Substitutions in an antibody Fv modelled against a DUF2470 domain-containing protein

The binder covered a largely helical surface of a DUF2470 domain-containing protein from Mortierellaceae, where aromatic and aliphatic side chains lay among charged ones. The target sequence may represent one domain of that protein. All structures and binding outcomes were computed, and none was measured.

Target sequence: MQRRAQKQKDPIAEYSARLCEYINSQPAVALSYARYFGEYSTATKATVTSIDQNGFDIVCHDQGEEHEVRVAFSYSLHAVSQARDELLSLAKEAETALRGSDPQSQPIGDITGSGCADDAGDAAGISGDLP

Starting Fv: VH: QVQLQESGAELVRPGASVKLSCKASGYIFTDYSMNWVKQRPGQGLEWIGNINMSDGSTNYNQKFKDKATLTVDKSSNTAYIQLSSPTSEDSAVYYCTRFFVDVSYWGQGTTLTVSA VL: DIQLTQSPALMSASPGEKVTMTCSASSSVSYIYWYQQKPRSSPKPWIYLTKLLESGVPARFSGSGSGTSYSLTISSMEAEDAATYYCQQDKSGRYTFGGGTKLELK

Here is the predicted structure of the unmutated complex.
Amino acid sequence: MQRRAQKQKDPIAEYSARLCEYINSQPAVALSYARYFGEYSTATKATVTSIDQNGFDIVCHDQGEEHEVRVAFSYSLHAVSQARDELLSLAKEAETALRGSDPQSQPIGDITGSGCADDAGDAAGISGDLP
Amino acid sequence: QVQLQESGAELVRPGASVKLSCKASGYIFTDYSMNWVKQRPGQGLEWIGNINMSDGSTNYNQKFKDKATLTVDKSSNTAYIQLSSPTSEDSAVYYCTRFFVDVSYWGQGTTLTVSA
Amino acid sequence: DIQLTQSPALMSASPGEKVTMTCSASSSVSYIYWYQQKPRSSPKPWIYLTKLLESGVPARFSGSGSGTSYSLTISSMEAEDAATYYCQQDKSGRYTFGGGTKLELK
Repeated sequence: MQRRAQKQKDPIAEYSARLCEYINSQPAVALSYARYFGEYSTATKATVTSIDQNGFDIVCHDQGEEHEVRVAFSYSLHAVSQARDELLSLAKEAETALRGSDPQSQPIGDITGSGCADDAGDAAGISGDLP
Repeated sequence: QVQLQESGAELVRPGASVKLSCKASGYIFTDYSMNWVKQRPGQGLEWIGNINMSDGSTNYNQKFKDKATLTVDKSSNTAYIQLSSPTSEDSAVYYCTRFFVDVSYWGQGTTLTVSA
Repeated sequence: DIQLTQSPALMSASPGEKVTMTCSASSSVSYIYWYQQKPRSSPKPWIYLTKLLESGVPARFSGSGSGTSYSLTISSMEAEDAATYYCQQDKSGRYTFGGGTKLELK
């Protein structure tokens, strides 16, 4: 019996390293994914480690420990353009939720478990957001 | 939705410092770097550098590191490029642009004229 | 920094003709990006990651290449394709653009 050599290749996985590089060049975006979707609201660093047609993986640092987070896309992607759209849409969702509906507004101090928290102040986030 | 609104055309004397602005809207600007690109009349595009909108750190094209200074004002969602000691070689259109995951948005461009 | 050399600097094509323009890098890059620019407009993203079309770009456009040699091809020229095309690379977080290829309708 001959097994098929393979199913249709994952068109996103071919570009995984490049897409991760772009997200990680914006550390505040990576951190937003971990804080919101991973529920690590006090995370101080996050790195996207792989992306495929179904979602992406994050390693984040929270309270001296390392955690793994998987964020699922809402559907199985068939093109890189859909990954770009999903990554942008999920970033907007996370950023908005962490700061409420006003991107100019920021909570003061610790947010008591609600999922909205001040950024830790990385290159792409709200660094130095203490008046 | 994403908009990058650049300041209006400038006419300056040689040597007079000039500062151009790019106001961002439609996204959380501190999450993304801002890039600046120069285009002289009838010529191609040159990347000047970028700035992290949250902490102000910069990365310059070596050609421009003694010419351009990139800054940010987080309270107004505005990035700036300052050109020191302008000459006629600095007469160009200056674009601001934002990249994320290979998606780019461009401002409309600011024409700078350095008159003799 | 990596230099990108576009060739030819200027070309003309009649409607229906196949158009090919090139972008050569001074050292190996992983990906090339293409922009279309019409007079009095900012550059528009056109092709990303060497071969993927931006949204709204007609299927007659294609990109190819690897290493130091890249190309943009239009399978059948249309009047609206007359523009200047720029290639770009961003290896090591440093961006460079080619000098451009101006494509005119003959």

Binder residues carry the prefix H: (heavy chain) or L: (light chain), and target residues carry none. Numbering is sequential along each chain and follows no antibody scheme. The starting Fv served as the initial running best.

Round 1 introduced H:Phe100Thr/L:Tyr48Trp. H:Phe100, in CDR-H3, had rested against Ile23, Gln26, Val29 and Leu88, while the framework residue L:Tyr48 had packed against Arg84 and hydrogen-bonded to it. In the model, the pair appeared to leave the binder far worse at binding. No reliable complex emerged. Loss of the phenyl ring or of the tyrosine hydroxyl could have been responsible.

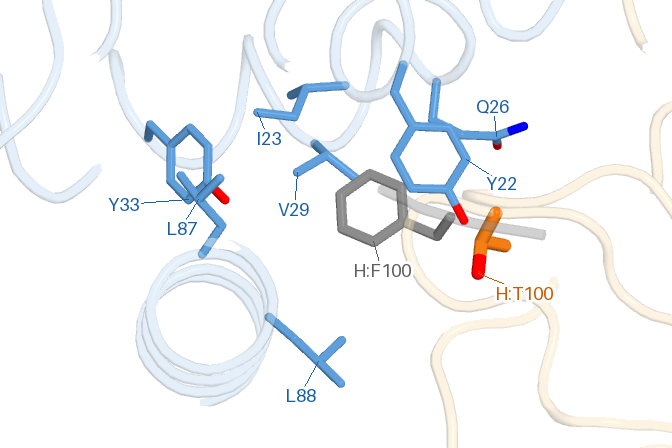
H:Phe100Thr near Ile23, Gln26, Val29 and Leu88, with the old side chain in gray, the new one in orange and target residues in blue. The close-ups each come from a single predicted structure, whose polar contacts are dashed; the discussion ignores those that don't recur across predictions.

Round 2 made L:Leu49Val in CDR-L2, where the leucine had lain against Tyr15. The predicted interaction was greatly weakened, and the variant could not be placed with confidence. Valine, shorter and branched nearer the backbone, may have reached the ring poorly or distorted the loop.

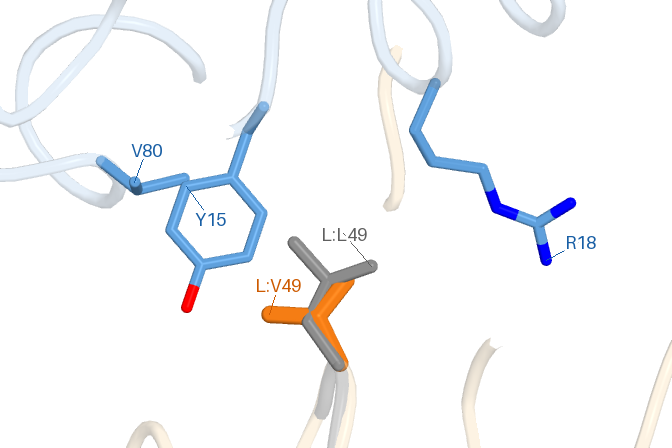
L:Leu49Val overlaid on the earlier pose, with Tyr15, Arg18 and Val80.

Round 3 combined H:Arg98Ile/L:Tyr48Trp. H:Arg98, in CDR-H3, had only grazed Leu88, and L:Tyr48 had engaged Arg84. Predicted affinity fell sharply, again without a dependable pose. The tryptophan shared with round 1 was a plausible cause, but it was never tested alone.

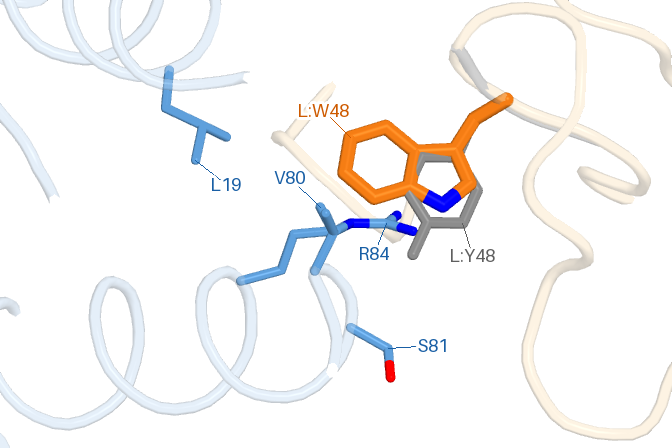
L:Tyr48Trp overlaid on the earlier pose, with Leu19, Val80, Ser81 and Arg84.

Round 4 built L:Tyr33Lys/L:Lys91Glu from the running best. L:Tyr33, in CDR-L1, had hydrogen-bonded to Arg18 and Tyr22, whereas L:Lys91, in CDR-L3, had no lasting contact. The variant was predicted to be the stronger binder and became the running best. In a shifted pose, L:Glu91 formed a salt bridge with Arg18, and L:Lys33 made no stable contact. L:Ser30 gained a hydrogen bond to Arg18, while H:Asp102 lost one to Tyr22. An acid facing the arginine may have outweighed the lost bonds, although the two substitutions were not separated.

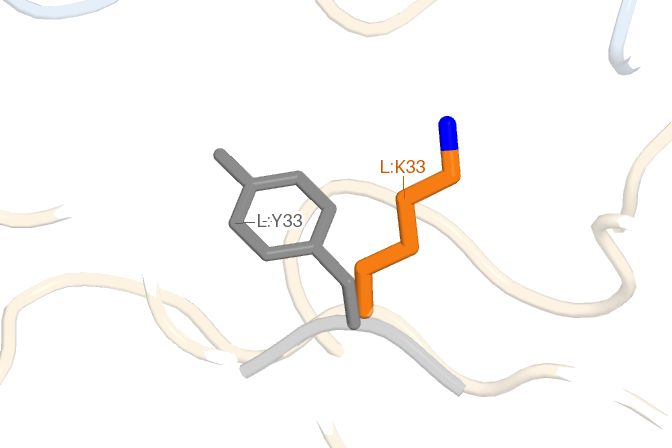
L:Tyr33Lys with the old binder overlaid on the new pose and no target residue near enough to draw.

Round 5 tested L:Lys51Tyr in CDR-L2, where the lysine had formed a salt bridge with Glu14. The substitution appeared to leave the modelled binder much worse at binding, with no trustworthy pose. A neutral ring could not reproduce the charge pair, which probably helped anchor this edge of the interface.

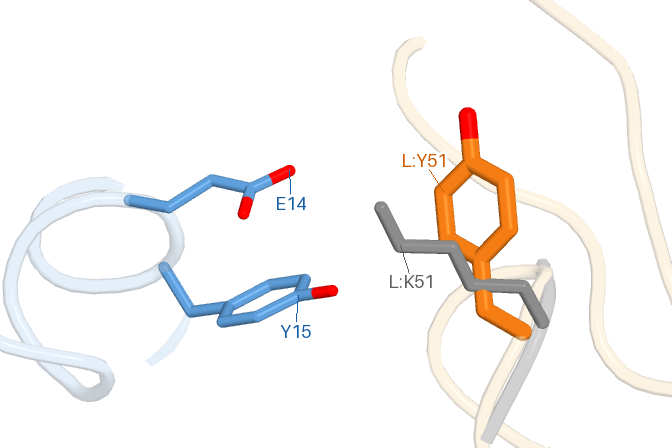
L:Lys51Tyr overlaid on the earlier pose, with Glu14 and Tyr15.

Round 6 made H:Val101Leu in CDR-H3, where the valine had packed against Arg84 and Leu87. The computed interaction was strengthened, and the substitution was carried forward. The leucine contacted Ile23, Leu87 and Leu88, and its backbone hydrogen-bonded to Arg84. Its longer side chain probably filled the hydrophobic patch more fully. As the pose moved, H:Ser33 gained a hydrogen bond to Gln26 and H:Phe100 reached Tyr22, but H:Val103 left Leu88 and L:Lys33 came near the similarly charged Arg84.

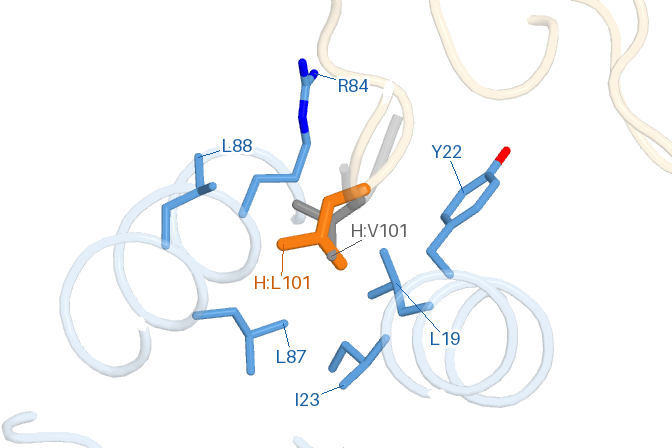
H:Val101Leu among Leu19, Ile23, Arg84, Leu87 and Leu88.

Round 7 introduced H:Asp102Ser/L:Lys33Tyr, the latter a reversion. H:Asp102, in CDR-H3, had lain against Tyr22 and bonded to Arg84 through its backbone, while L:Lys33 had sat near Arg84. Predicted affinity went up, and the variant became the running best. H:Ser102 hydrogen-bonded to Arg84 and L:Tyr33 to Tyr22. In CDR-H2, H:Asn52 and H:Ser54 gained bonds to the backbone of Ser25 and Gln26, respectively, although H:Leu101 lost its bond to Arg84. Relief of charge repulsion and the new hydrogen bonds may both have contributed.

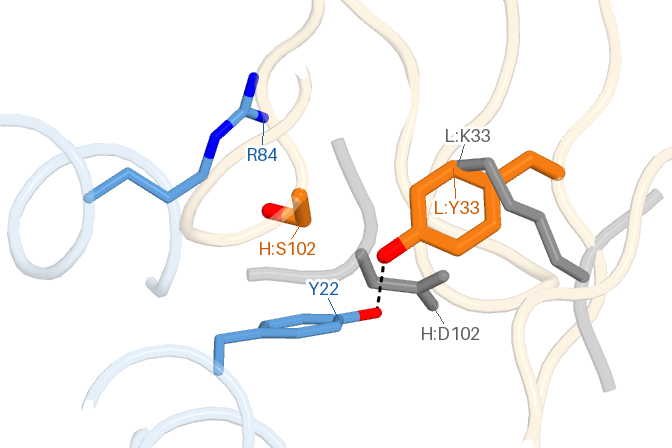
H:Asp102Ser/L:Lys33Tyr with Tyr22 and Arg84.

Round 8 built H:Leu101Trp/L:Leu52Trp from the running best. H:Leu101 had contacted Leu19, Ile23, Leu87 and Leu88, and L:Leu52, in CDR-L2, had contacted Tyr15 and Val80. The variant was predicted to be by far the weaker binder. H:Trp101 met Leu19, Tyr22 and Arg84, while L:Trp52 bonded to Tyr15 and packed against it, Ala79 and Val80. The pose shifted, breaking hydrogen bonds from H:Thr30 to Arg99, H:Asn52 to Ser25 and H:Ser54 to Gln26. One or both large rings may have pushed the heavy chain out of position.

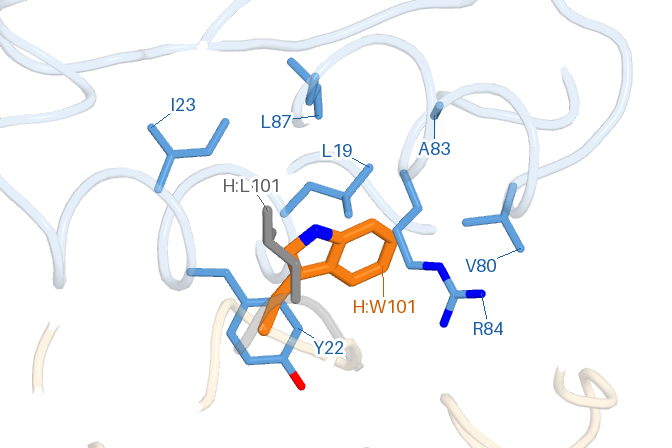
H:Leu101Trp with Leu19, Tyr22, Ile23, Arg84 and Leu87.

Round 9 combined H:Ser54Gly/L:Tyr33Trp. H:Ser54 had packed against Gln26 and bonded to the backbone of Gln26 and Ala28, and L:Tyr33 had bonded to Tyr22. In the model, the pair appeared to leave the binder worse at binding. The glycine made no persistent contact, and the tryptophan only packed against Tyr22. H:Thr30 and H:Asn52 lost their bonds to Arg99 and Ser25, and H:Asp55 left Pro27. Each substitution removed a hydroxyl, so either could have loosened the polar contacts.

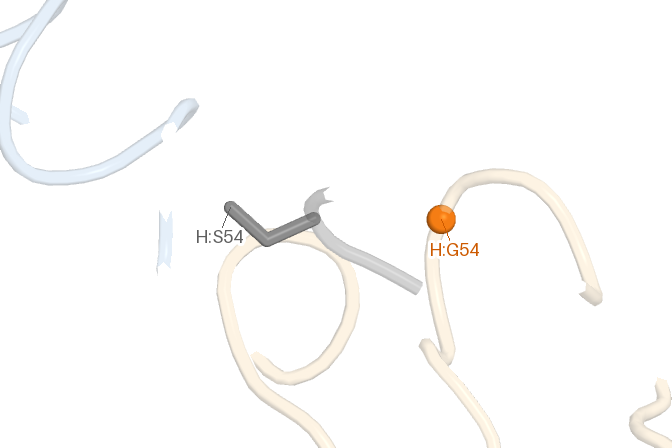
H:Ser54Gly with the old binder overlaid on the new pose and no target residue near enough to draw.

Round 10 tested H:Ser54Gly/L:Tyr48Arg, replacing the serine that bonded to Gln26 and Ala28 and the tyrosine that engaged Arg84. The predicted interaction was severely weakened. The pose changed, leaving H:Gly54 without a regular partner and L:Arg48 only brushing Gly109 and Asp110. CDR-H1 lost contacts with Glu95 and Gln26. Repulsion between the new arginine and Arg84 may have compounded the loss of the serine.

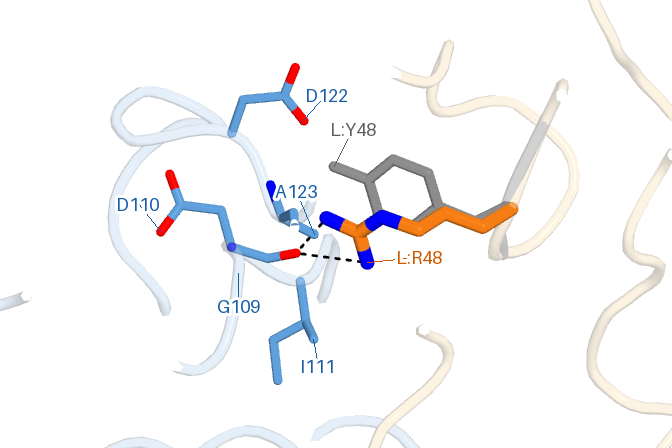
L:Tyr48Arg near Gly109 and Asp110, with the old binder overlaid on the new pose.

Round 11 made H:Phe100Leu, where the ring had touched Tyr22, Ile23, Gln26, Val29 and Leu88. Predicted affinity went down. The leucine retained only Leu88, and in the altered pose H:Ser54 lost its contacts with Gln26 and Ala28. Hydrophobicity alone seemed insufficient here, probably because a broad ring was needed to span the patch.

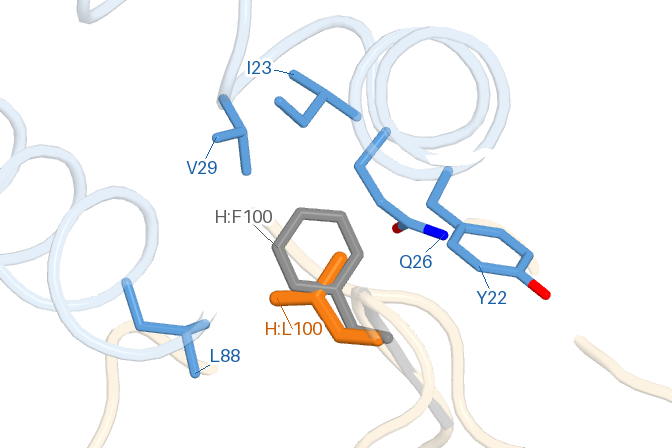
H:Phe100Leu with Tyr22, Ile23, Gln26, Val29 and Leu88.

Round 12 built H:Leu101Ile/H:Val103Ile from the running best. H:Leu101 had occupied the patch of Leu19, Ile23, Leu87 and Leu88, and H:Val103, also in CDR-H3, had lain against Arg84. The variant was predicted to be neither appreciably stronger nor weaker and was not retained. In a shifted pose, H:Ile101 contacted Tyr22, Arg84, Leu87 and Leu88, H:Ile103 contacted Arg84 and Leu88, and H:Phe100 left Tyr22. Gains and losses in packing apparently balanced.

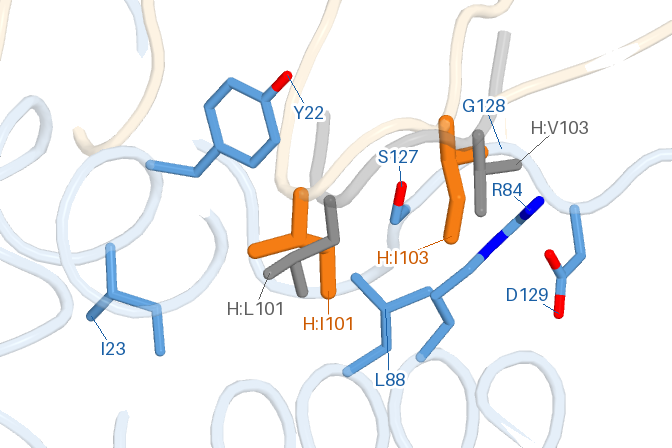
H:Leu101Ile/H:Val103Ile with Tyr22, Ile23, Arg84 and Leu88.

Round 13 introduced H:Ser102Arg/L:Leu49Ile, replacing the serine bonded to Arg84 and the leucine against Tyr15. The pair appeared to leave the modelled binder far worse at binding, and no credible complex was obtained. The arginine may have been crowded or repelled by Arg84. Isoleucine also shared the branching near the backbone of the valine in round 2, so either substitution could have been responsible.

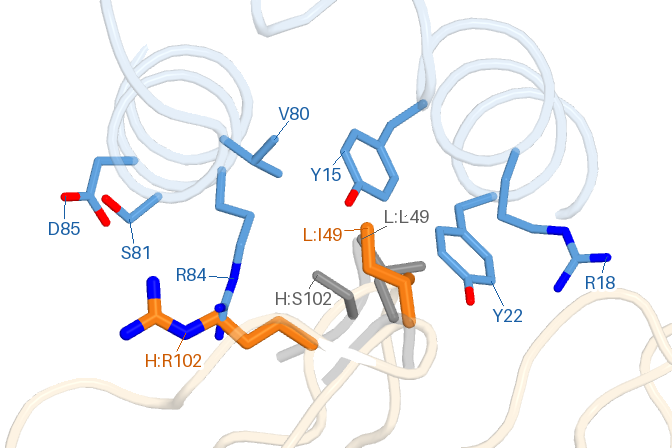
H:Ser102Arg/L:Leu49Ile overlaid on the earlier pose, with Tyr15, Arg18, Tyr22 and Arg84.

Round 14 made H:Ser102Gln, again replacing the serine bonded to Arg84. The computed interaction was weakened. The glutamine packed against Tyr22 without forming that bond. As the pose shifted, H:Val103 reached Leu88, but CDR-H2 lost its bonds to Ser25 and Gln26. The longer side chain probably fitted this space less well.

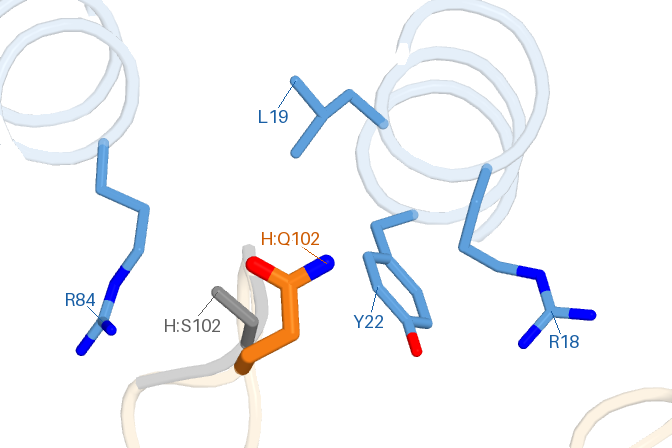
H:Ser102Gln with Arg18, Leu19, Tyr22 and Arg84.

The best design overall came from round 7 and differed from the start by H:Val101Leu/H:Asp102Ser/L:Lys91Glu. Its interface was modelled with confidence, and it was predicted to bind far better than the starting Fv.

Final Fv: VH: QVQLQESGAELVRPGASVKLSCKASGYIFTDYSMNWVKQRPGQGLEWIGNINMSDGSTNYNQKFKDKATLTVDKSSNTAYIQLSSPTSEDSAVYYCTRFFLSVSYWGQGTTLTVSA VL: DIQLTQSPALMSASPGEKVTMTCSASSSVSYIYWYQQKPRSSPKPWIYLTKLLESGVPARFSGSGSGTSYSLTISSMEAEDAATYYCQQDESGRYTFGGGTKLELK

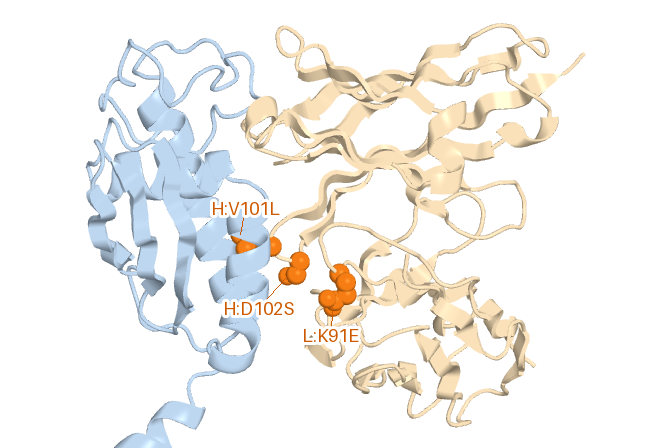
The final complex, with the target in pale blue, the binder in pale orange and side chains that differ from the start as orange spheres.

The predictions favored a hydrophobic CDR-H3 over the patch formed by Leu19, Ile23, Val29, Leu87 and Leu88, with an aromatic ring at H:100, a leucine-sized aliphatic residue at H:101 and a small polar residue at H:102 beside Arg84. Around it they favored complementary charges: L:Lys51 against Glu14, L:Asp90 and L:Glu91 against Arg18, and L:Glu54 against Arg84, although only the first was probed alone. The best model also kept leucines at L:49 and L:52 against Tyr15, and hydroxyls at L:33, L:48 and H:54 for bonds to Tyr22, Arg84 and the backbone of Gln26 and Ala28.

Single substitutions argued against leucine at H:100, glutamine at H:102, valine at L:49 and tyrosine at L:51. Paired substitutions suggested, less certainly, avoiding tryptophan at H:101, L:33, L:48 and L:52, glycine at H:54, and positive charge near Arg84.